Client: The target is a PadR family transcriptional regulator from Bacillota: MYKNERNRQFPSKLSTTSFVKLYILHLLTEKSYYGNEIIDEIKSRLNNKWEPSPGMIYPLLRELEDNNYIHGWWQEPDKRSIRHYKITDIGYEHYKKIKLLYHSSLEDSLTIIKNTLKDIYKSK

The starting minibinder has 75 residues: NQELIRELKTTAGYIELEQKEVRQTRKRVARLRRQGKLKDAADFAGYLAEAQTILRNDQQEYREIYAELMEAMAQ

Co-folded model of the target and the binder:
Amino acid sequence: MYKNERNRQFPSKLSTTSFVKLYILHLLTEKSYYGNEIIDEIKSRLNNKWEPSPGMIYPLLRELEDNNYIHGWWQEPDKRSIRHYKITDIGYEHYKKIKLLYHSSLEDSLTIIKNTLKDIYKSK
Amino acid sequence: NQELIRELKTTAGYIELEQKEVRQTRKRVARLRRQGKLKDAADFAGYLAEAQTILRNDQQEYREIYAELMEAMAQ
């Protein structure tokens, strides 16, 4: 068997839903947010290049809550239309683990893209 | 070989997270279908397929690293 069939997964080992969950946890380490603000903040942090839909973000927020990684509450209990979130201690520890695990994979993906742009498109 | 052992541990870490991701996304698709949210369910079915592909690729990578380690240890 030829060596070096490793690293054949492009662009990364991080699925779309795993990426969004990582970003949700990241934002919630900075402060608490309403759910709709998280969509806008992710888009802004990614320089408007991509954003999760409401149909994606709210199920993922529910999943993180069910896993006790975040805590949600109704900011106005008599108007249960706006749910606020903060990260838990368990969520912060989980965030640190997945952040560390995916760091090198993201760096490899960046290198692949930069070299592709440089070689094919003569980008600097 | 310590490099191969490190690679196995790293890949096992990815697989553990990816298995959880597949399980959670499959549950989400089923829940959305039961709720009649068929458009959202279809979107998450696409995310499930993506997660399954990533998991399969990492499981294959793990097997390849393991085989290489066993070959190296037979020397």

Where does it sit?

Consultant: Binder helix 1 runs past target Leu101, Tyr102, Lys21 and Glu63. Helix 2 covers target Met56, Pro59 and the loop carrying Arg6 and Lys13. All structures and outcomes here are computed, with nothing measured in a lab.

Client: The first step is K20E, where binder Lys20 has no lasting target contact. Tighter, looser or the same?

Consultant: Tighter, by prediction, so it becomes the incumbent, the design that new mutations are made on and compared with. Glu20 has no lasting partner either, so contacts don't explain the gain.

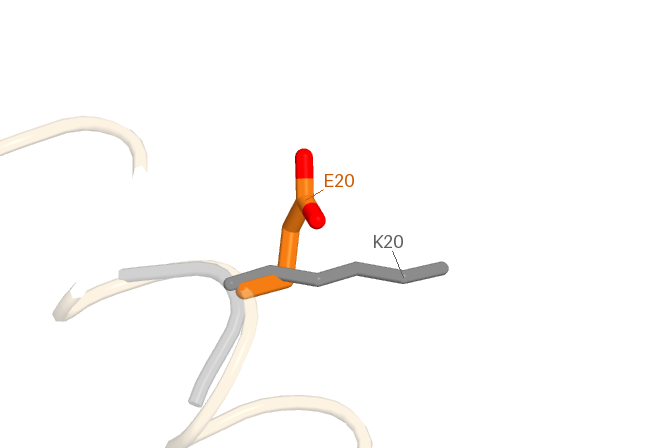
K20E, with the old side chain gray and the new orange; target residues, blue elsewhere, are too distant to appear. The close-ups each come from a single predicted structure, whose polar contacts are dashed; the description keeps to bonds found in a majority of the models.

Client: Binder Thr25 only grazes target Thr17. Is T25H positive, negative or null for affinity?

Consultant: Positive in the model, and it is kept. His25 rests against target Thr17 and hydrogen-bonds to it, probably spanning a gap that threonine leaves open.

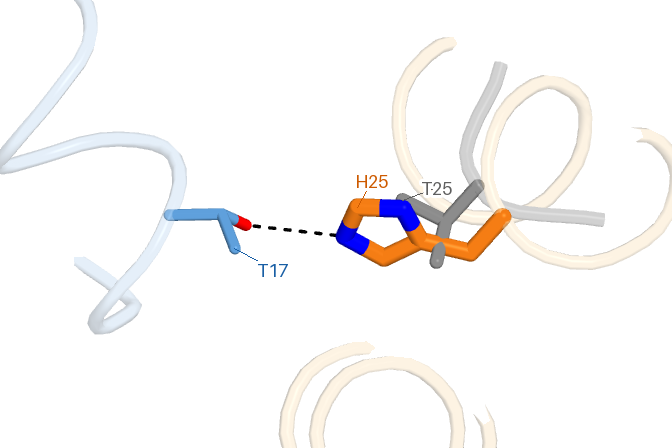
T25H beside target Thr17.

Client: Binder Arg28 forms a salt bridge with target Glu63. Does R28D make binding less effective?

Consultant: No, more effective, as predicted, and it carries forward. Asp28 lies against target Glu63 despite their like charges, while binder His25 gains a hydrogen bond to that glutamate and binder Glu21 and Gln24 engage target Lys21. A shorter side chain may let these neighbours settle.

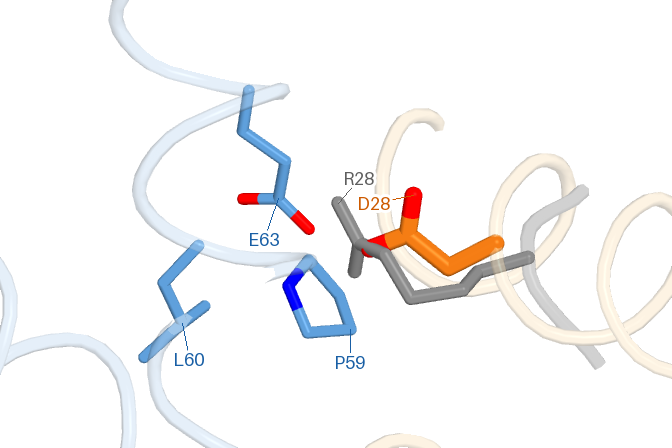
R28D with target Pro59, Leu60 and Glu63.

Client: Binder Phe44 rests on target Met56, Pro59 and Leu60. Your verdict on F44R?

Consultant: Far looser in the prediction, so the incumbent stands. Arg44 keeps target Pro59 and bonds to the backbone of target Gly55, but leaves the other two residues. A charged group probably covers this hydrophobic patch poorly.

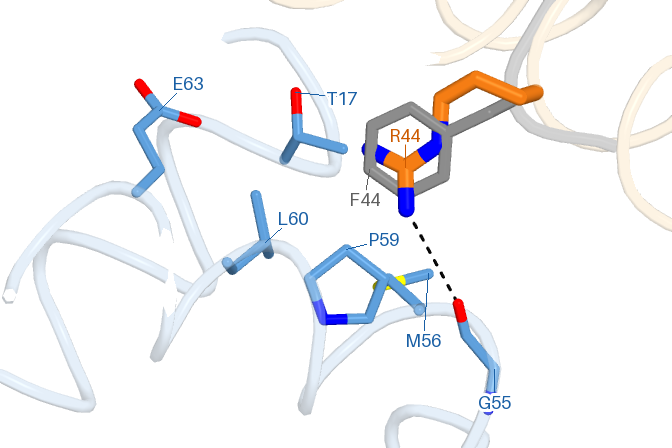
F44R with target Gly55, Met56, Pro59 and Leu60.

Client: Binder Gln24 hydrogen-bonds to target Lys21 and leans on target Glu63. How do you rate Q24N?

Consultant: Null for predicted affinity, so Gln24 stays. Asn24 bonds to target Glu63 instead, plausibly an even trade of polar partners.

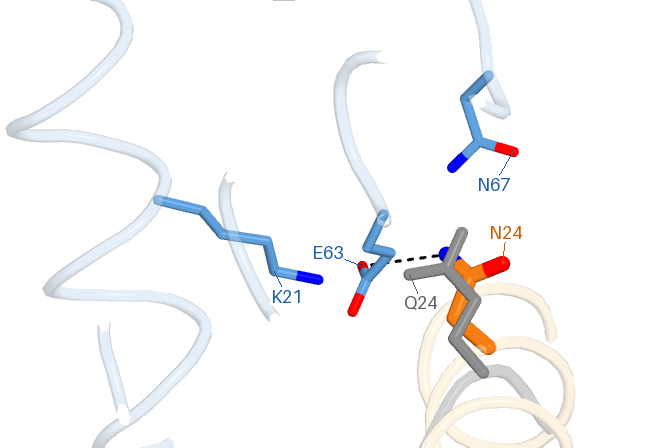
Q24N with target Lys21, Glu63 and Asn67.

Client: Binder His25 bonds to target Thr17 and Glu63, and binder Asp28 touches the latter. Do H25T and D28K together weaken binding?

Consultant: Yes, weaker binding is expected, and both are dropped. Lys28 forms a salt bridge with target Glu63, but Thr25 hardly reaches target Thr17. Losing histidine's bonds may be the cost, though this step cannot separate the mutations.

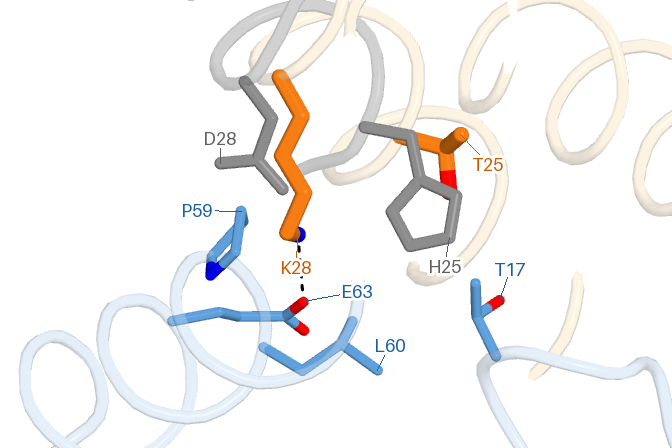
H25T and D28K with target Thr17, Pro59, Leu60 and Glu63.

Client: Binder Glu7 pairs with target Arg6, and binder His25 still holds target Thr17 and Glu63. Is E7Q with H25Y tighter, looser or the same?

Consultant: Much looser, as modelled; neither is kept. Gln7 loses the salt bridge. Tyr25 bonds to target Thr17 and Lys21, while binder Glu21 and Gln24 lose hydrogen bonds. Either mutation could be responsible.

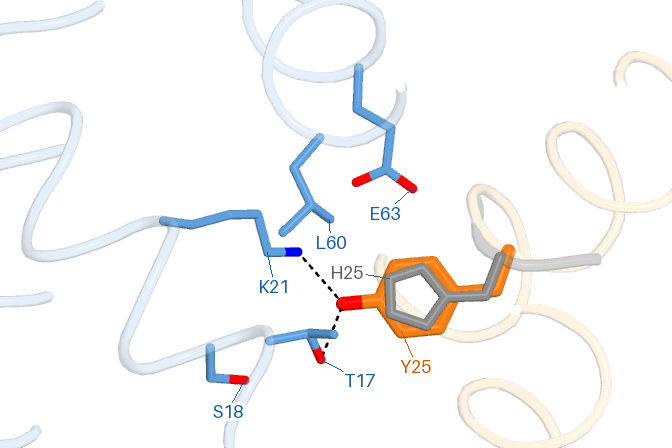
H25Y with target Thr17, Lys21, Leu60 and Glu63.

Client: Binder Glu61 touches target Arg6 and forms a salt bridge with target Lys13. Positive, negative or null for E61Y?

Consultant: Negative for computed affinity, so Glu61 remains. Tyr61 lies against target Asn4 and Arg6, which apparently cannot make up for the lost charge pair.

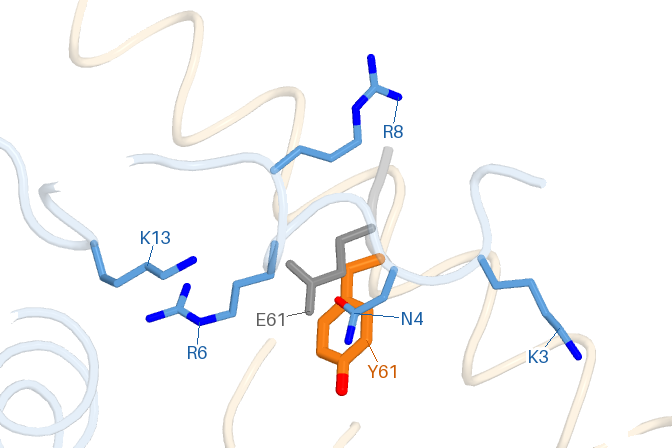
E61Y with target Asn4, Arg6 and Lys13.

Client: Binder Glu50 sits against target Ser15 and Thr16, hydrogen-bonding to the latter. Is E50V less effective?

Consultant: No, about equally effective by prediction, and the incumbent holds. Val50 merely brushes target Ser15. The lost bonds may be worth little over bonds to water, or new contacts elsewhere may compensate.

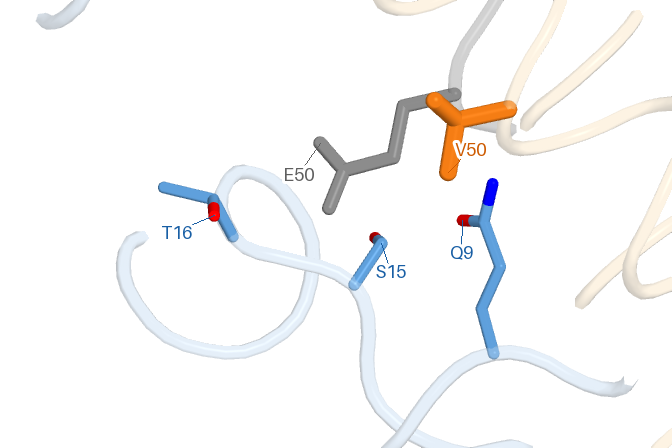
E50V with target Gln9, Ser15 and Thr16.

Client: What is the verdict on H25Y alone, replacing the histidine bonded to target Thr17 and Glu63?

Consultant: Far looser in the model, even without E7Q, so His25 stays. Tyr25 reaches target Thr17, Lys21 and Leu60, but binder Glu21 and Gln24 again lose hydrogen bonds. The larger ring seems to disrupt the surrounding polar network.

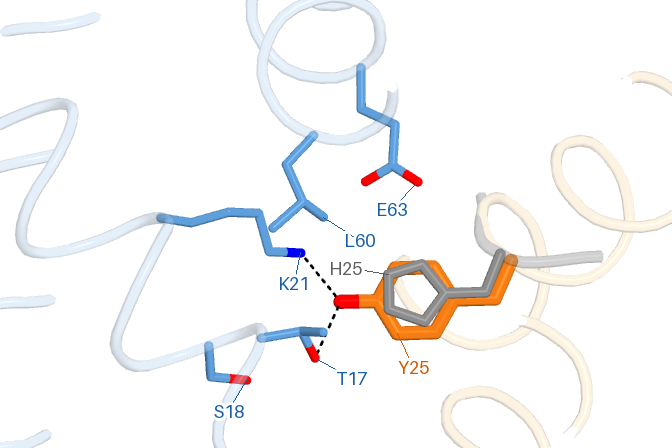
H25Y with target Thr17, Ser18, Lys21 and Leu60.

Client: Binder Glu18 skims target Lys13, while binder Gln24 contacts target Lys21 and Glu63. How does E18M with Q24D rate?

Consultant: Positive for predicted affinity, and both join the incumbent. Met18 lightly touches target Ser15, Ser18 and Tyr102. Asp24 bonds to target Asn67, and binder Glu20 now bonds to target Tyr69. Those links may help, but neither mutation can be credited alone.

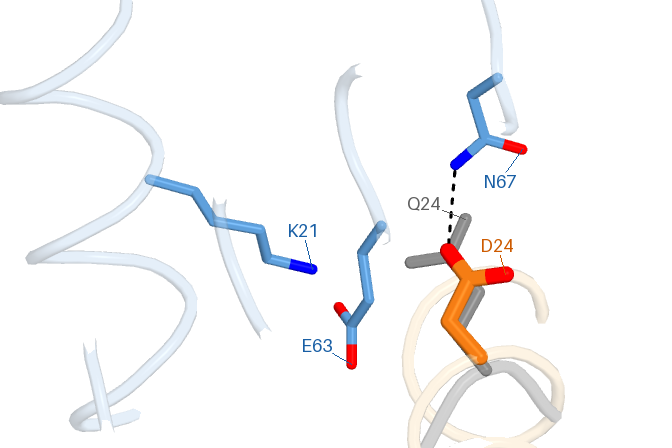
Q24D with target Lys21, Glu63 and Asn67.

Client: Binder Arg31 lies against the similarly charged target Arg62. Does R31V impair binding?

Consultant: No, modelled binding is about equal, and Arg31 stays. Val31 scarcely meets target Arg62, which pairs with binder Asp28. Better electrostatics may offset lost packing.

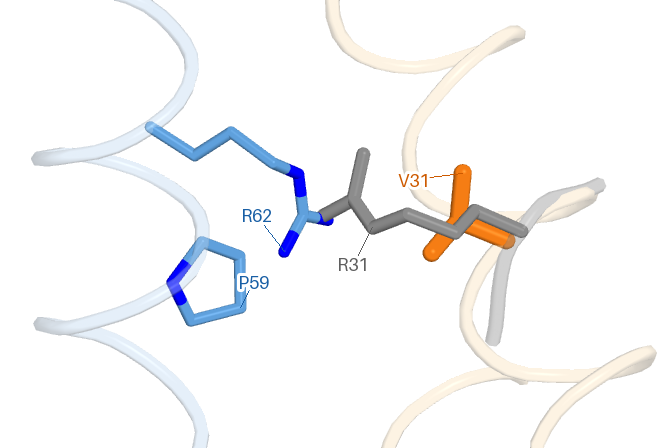
R31V with target Pro59 and Arg62.

Client: Binder Thr10 grazes target Leu101, and binder Glu64 rests on target Arg6. Your verdict on T10S with E64V?

Consultant: Much the same, by prediction, so neither is adopted. Ser10 keeps the glancing contact and Val64 has no regular partner, suggesting that both positions are peripheral.

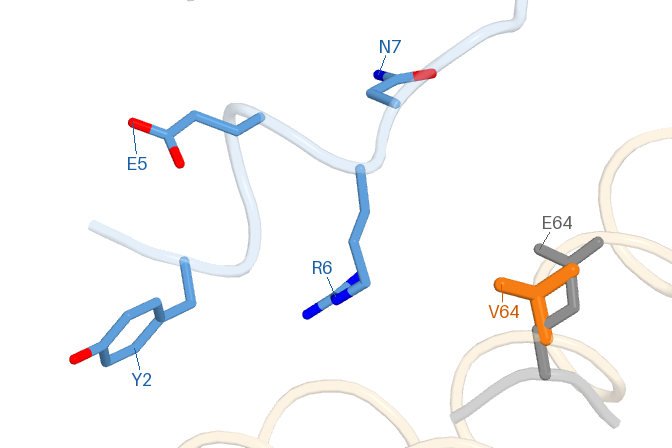
E64V with target Glu5, Arg6 and Asn7.

Client: Binder Tyr14 nestles among target Lys13, Leu101 and Tyr102, bonding to the leucine's backbone. How do you rate Y14W?

Consultant: Most likely null for modelled affinity; Tyr14 remains. Trp14 covers the same residues without that bond, so aromatic packing may matter more than the hydroxyl.

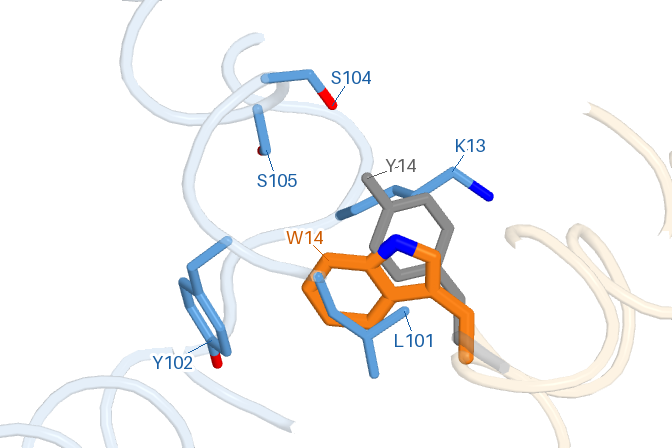
Y14W with target Lys13, Leu101 and Tyr102.

Client: H25V replaces the binder's link to target Thr17 and Glu63. Is it less effective?

Consultant: Yes, predicted binding falls, and the incumbent stands. Val25 hardly reaches target Thr17. It is probably too short, like threonine, and its side chain cannot hydrogen-bond.

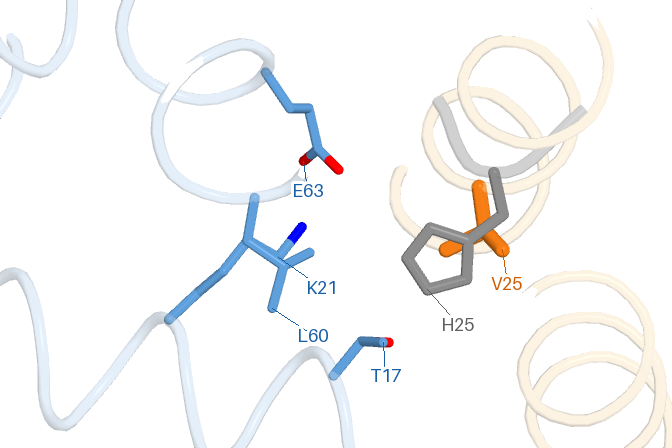
H25V with target Thr17, Lys21 and Glu63.

Client: Binder Tyr47 lies across target Thr17 and Met56. Is Y47R tighter, looser or the same?

Consultant: Far looser, as computed, so Tyr47 is retained. Arg47 keeps target Thr17 but loses target Met56. As at binder position 44, an aromatic ring seems to suit this surface better than a charge.

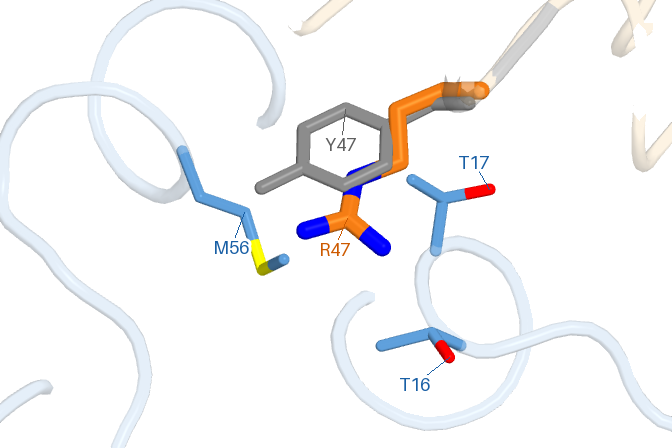
Y47R with target Thr16, Thr17 and Met56.

Client: Binder Glu20 now touches and bonds to target Tyr69. How does the reversal, E20K, rate?

Consultant: Null for expected affinity, so Glu20 stays. Lys20 bonds to target Asn67 instead. Glutamate's earlier advantage does not show here, perhaps because its neighbours have changed.

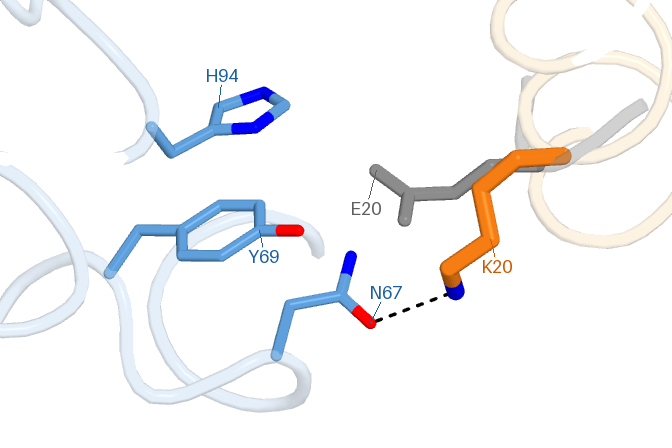
E20K with target Asn67, Tyr69 and His94.

Client: Binder Asp28 still sits against target Glu63. Does D28T make binding less effective?

Consultant: No, it is predicted to be more effective and becomes the incumbent. Thr28 hydrogen-bonds to target Glu63, and binder Asp24 gains a salt bridge with target Lys21. Threonine probably keeps the benefit of a short side chain without aspartate's repulsion.

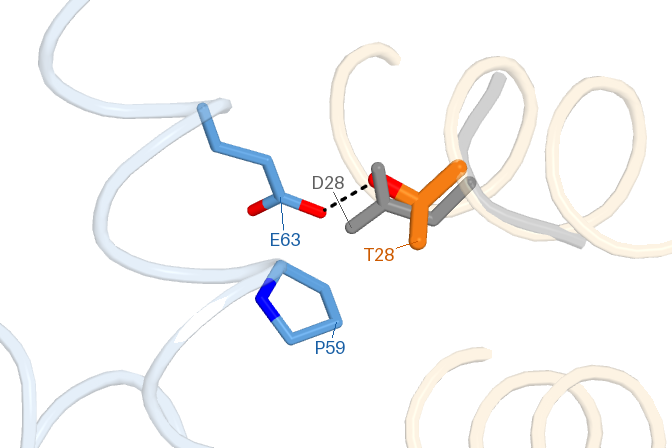
D28T with target Pro59 and Glu63.

Client: Which design is best overall?

Consultant: This incumbent, carrying E18M, K20E, Q24D, T25H and R28T relative to the start. It is predicted to bind far better, and its interface is modelled with confidence: NQELIRELKTTAGYIELMQEEVRDHRKTVARLRRQGKLKDAADFAGYLAEAQTILRNDQQEYREIYAELMEAMAQ

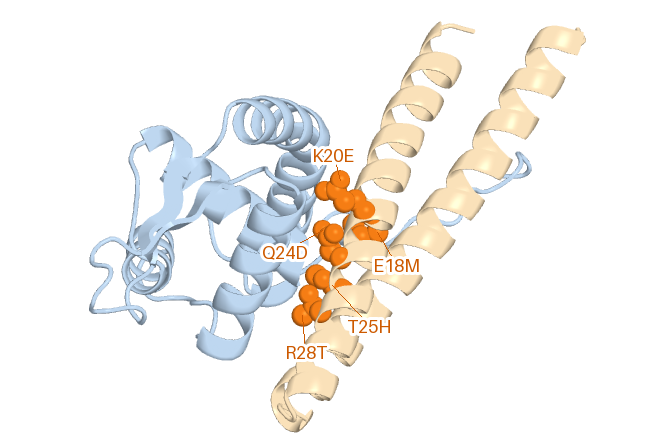
The final complex, with the target pale blue, the binder pale orange and side chains that differ from the start as orange spheres.

Client: What does this target want from a binder?

Consultant: The predictions favor aromatic rings at binder positions 44 and 47, over the patch around target Met56, and histidine at 25, linking target Thr17 and Glu63. They prefer a small, neutral, polar residue at binder position 28 and an acid at 61, facing target Lys13. Binder Met18 and Asp24 are supported only as a pair. Binder position 14 accepts either ring tried, and 10, 31, 50 and 64 tolerate their substitutions.

They disfavor arginine in place of binder Phe44 or Tyr47, tyrosine at 61, and bulky tyrosine or short threonine and valine at 25. A salt bridge from binder position 28 to target Glu63 looks tempting, but the designs with the best predicted binding do without it.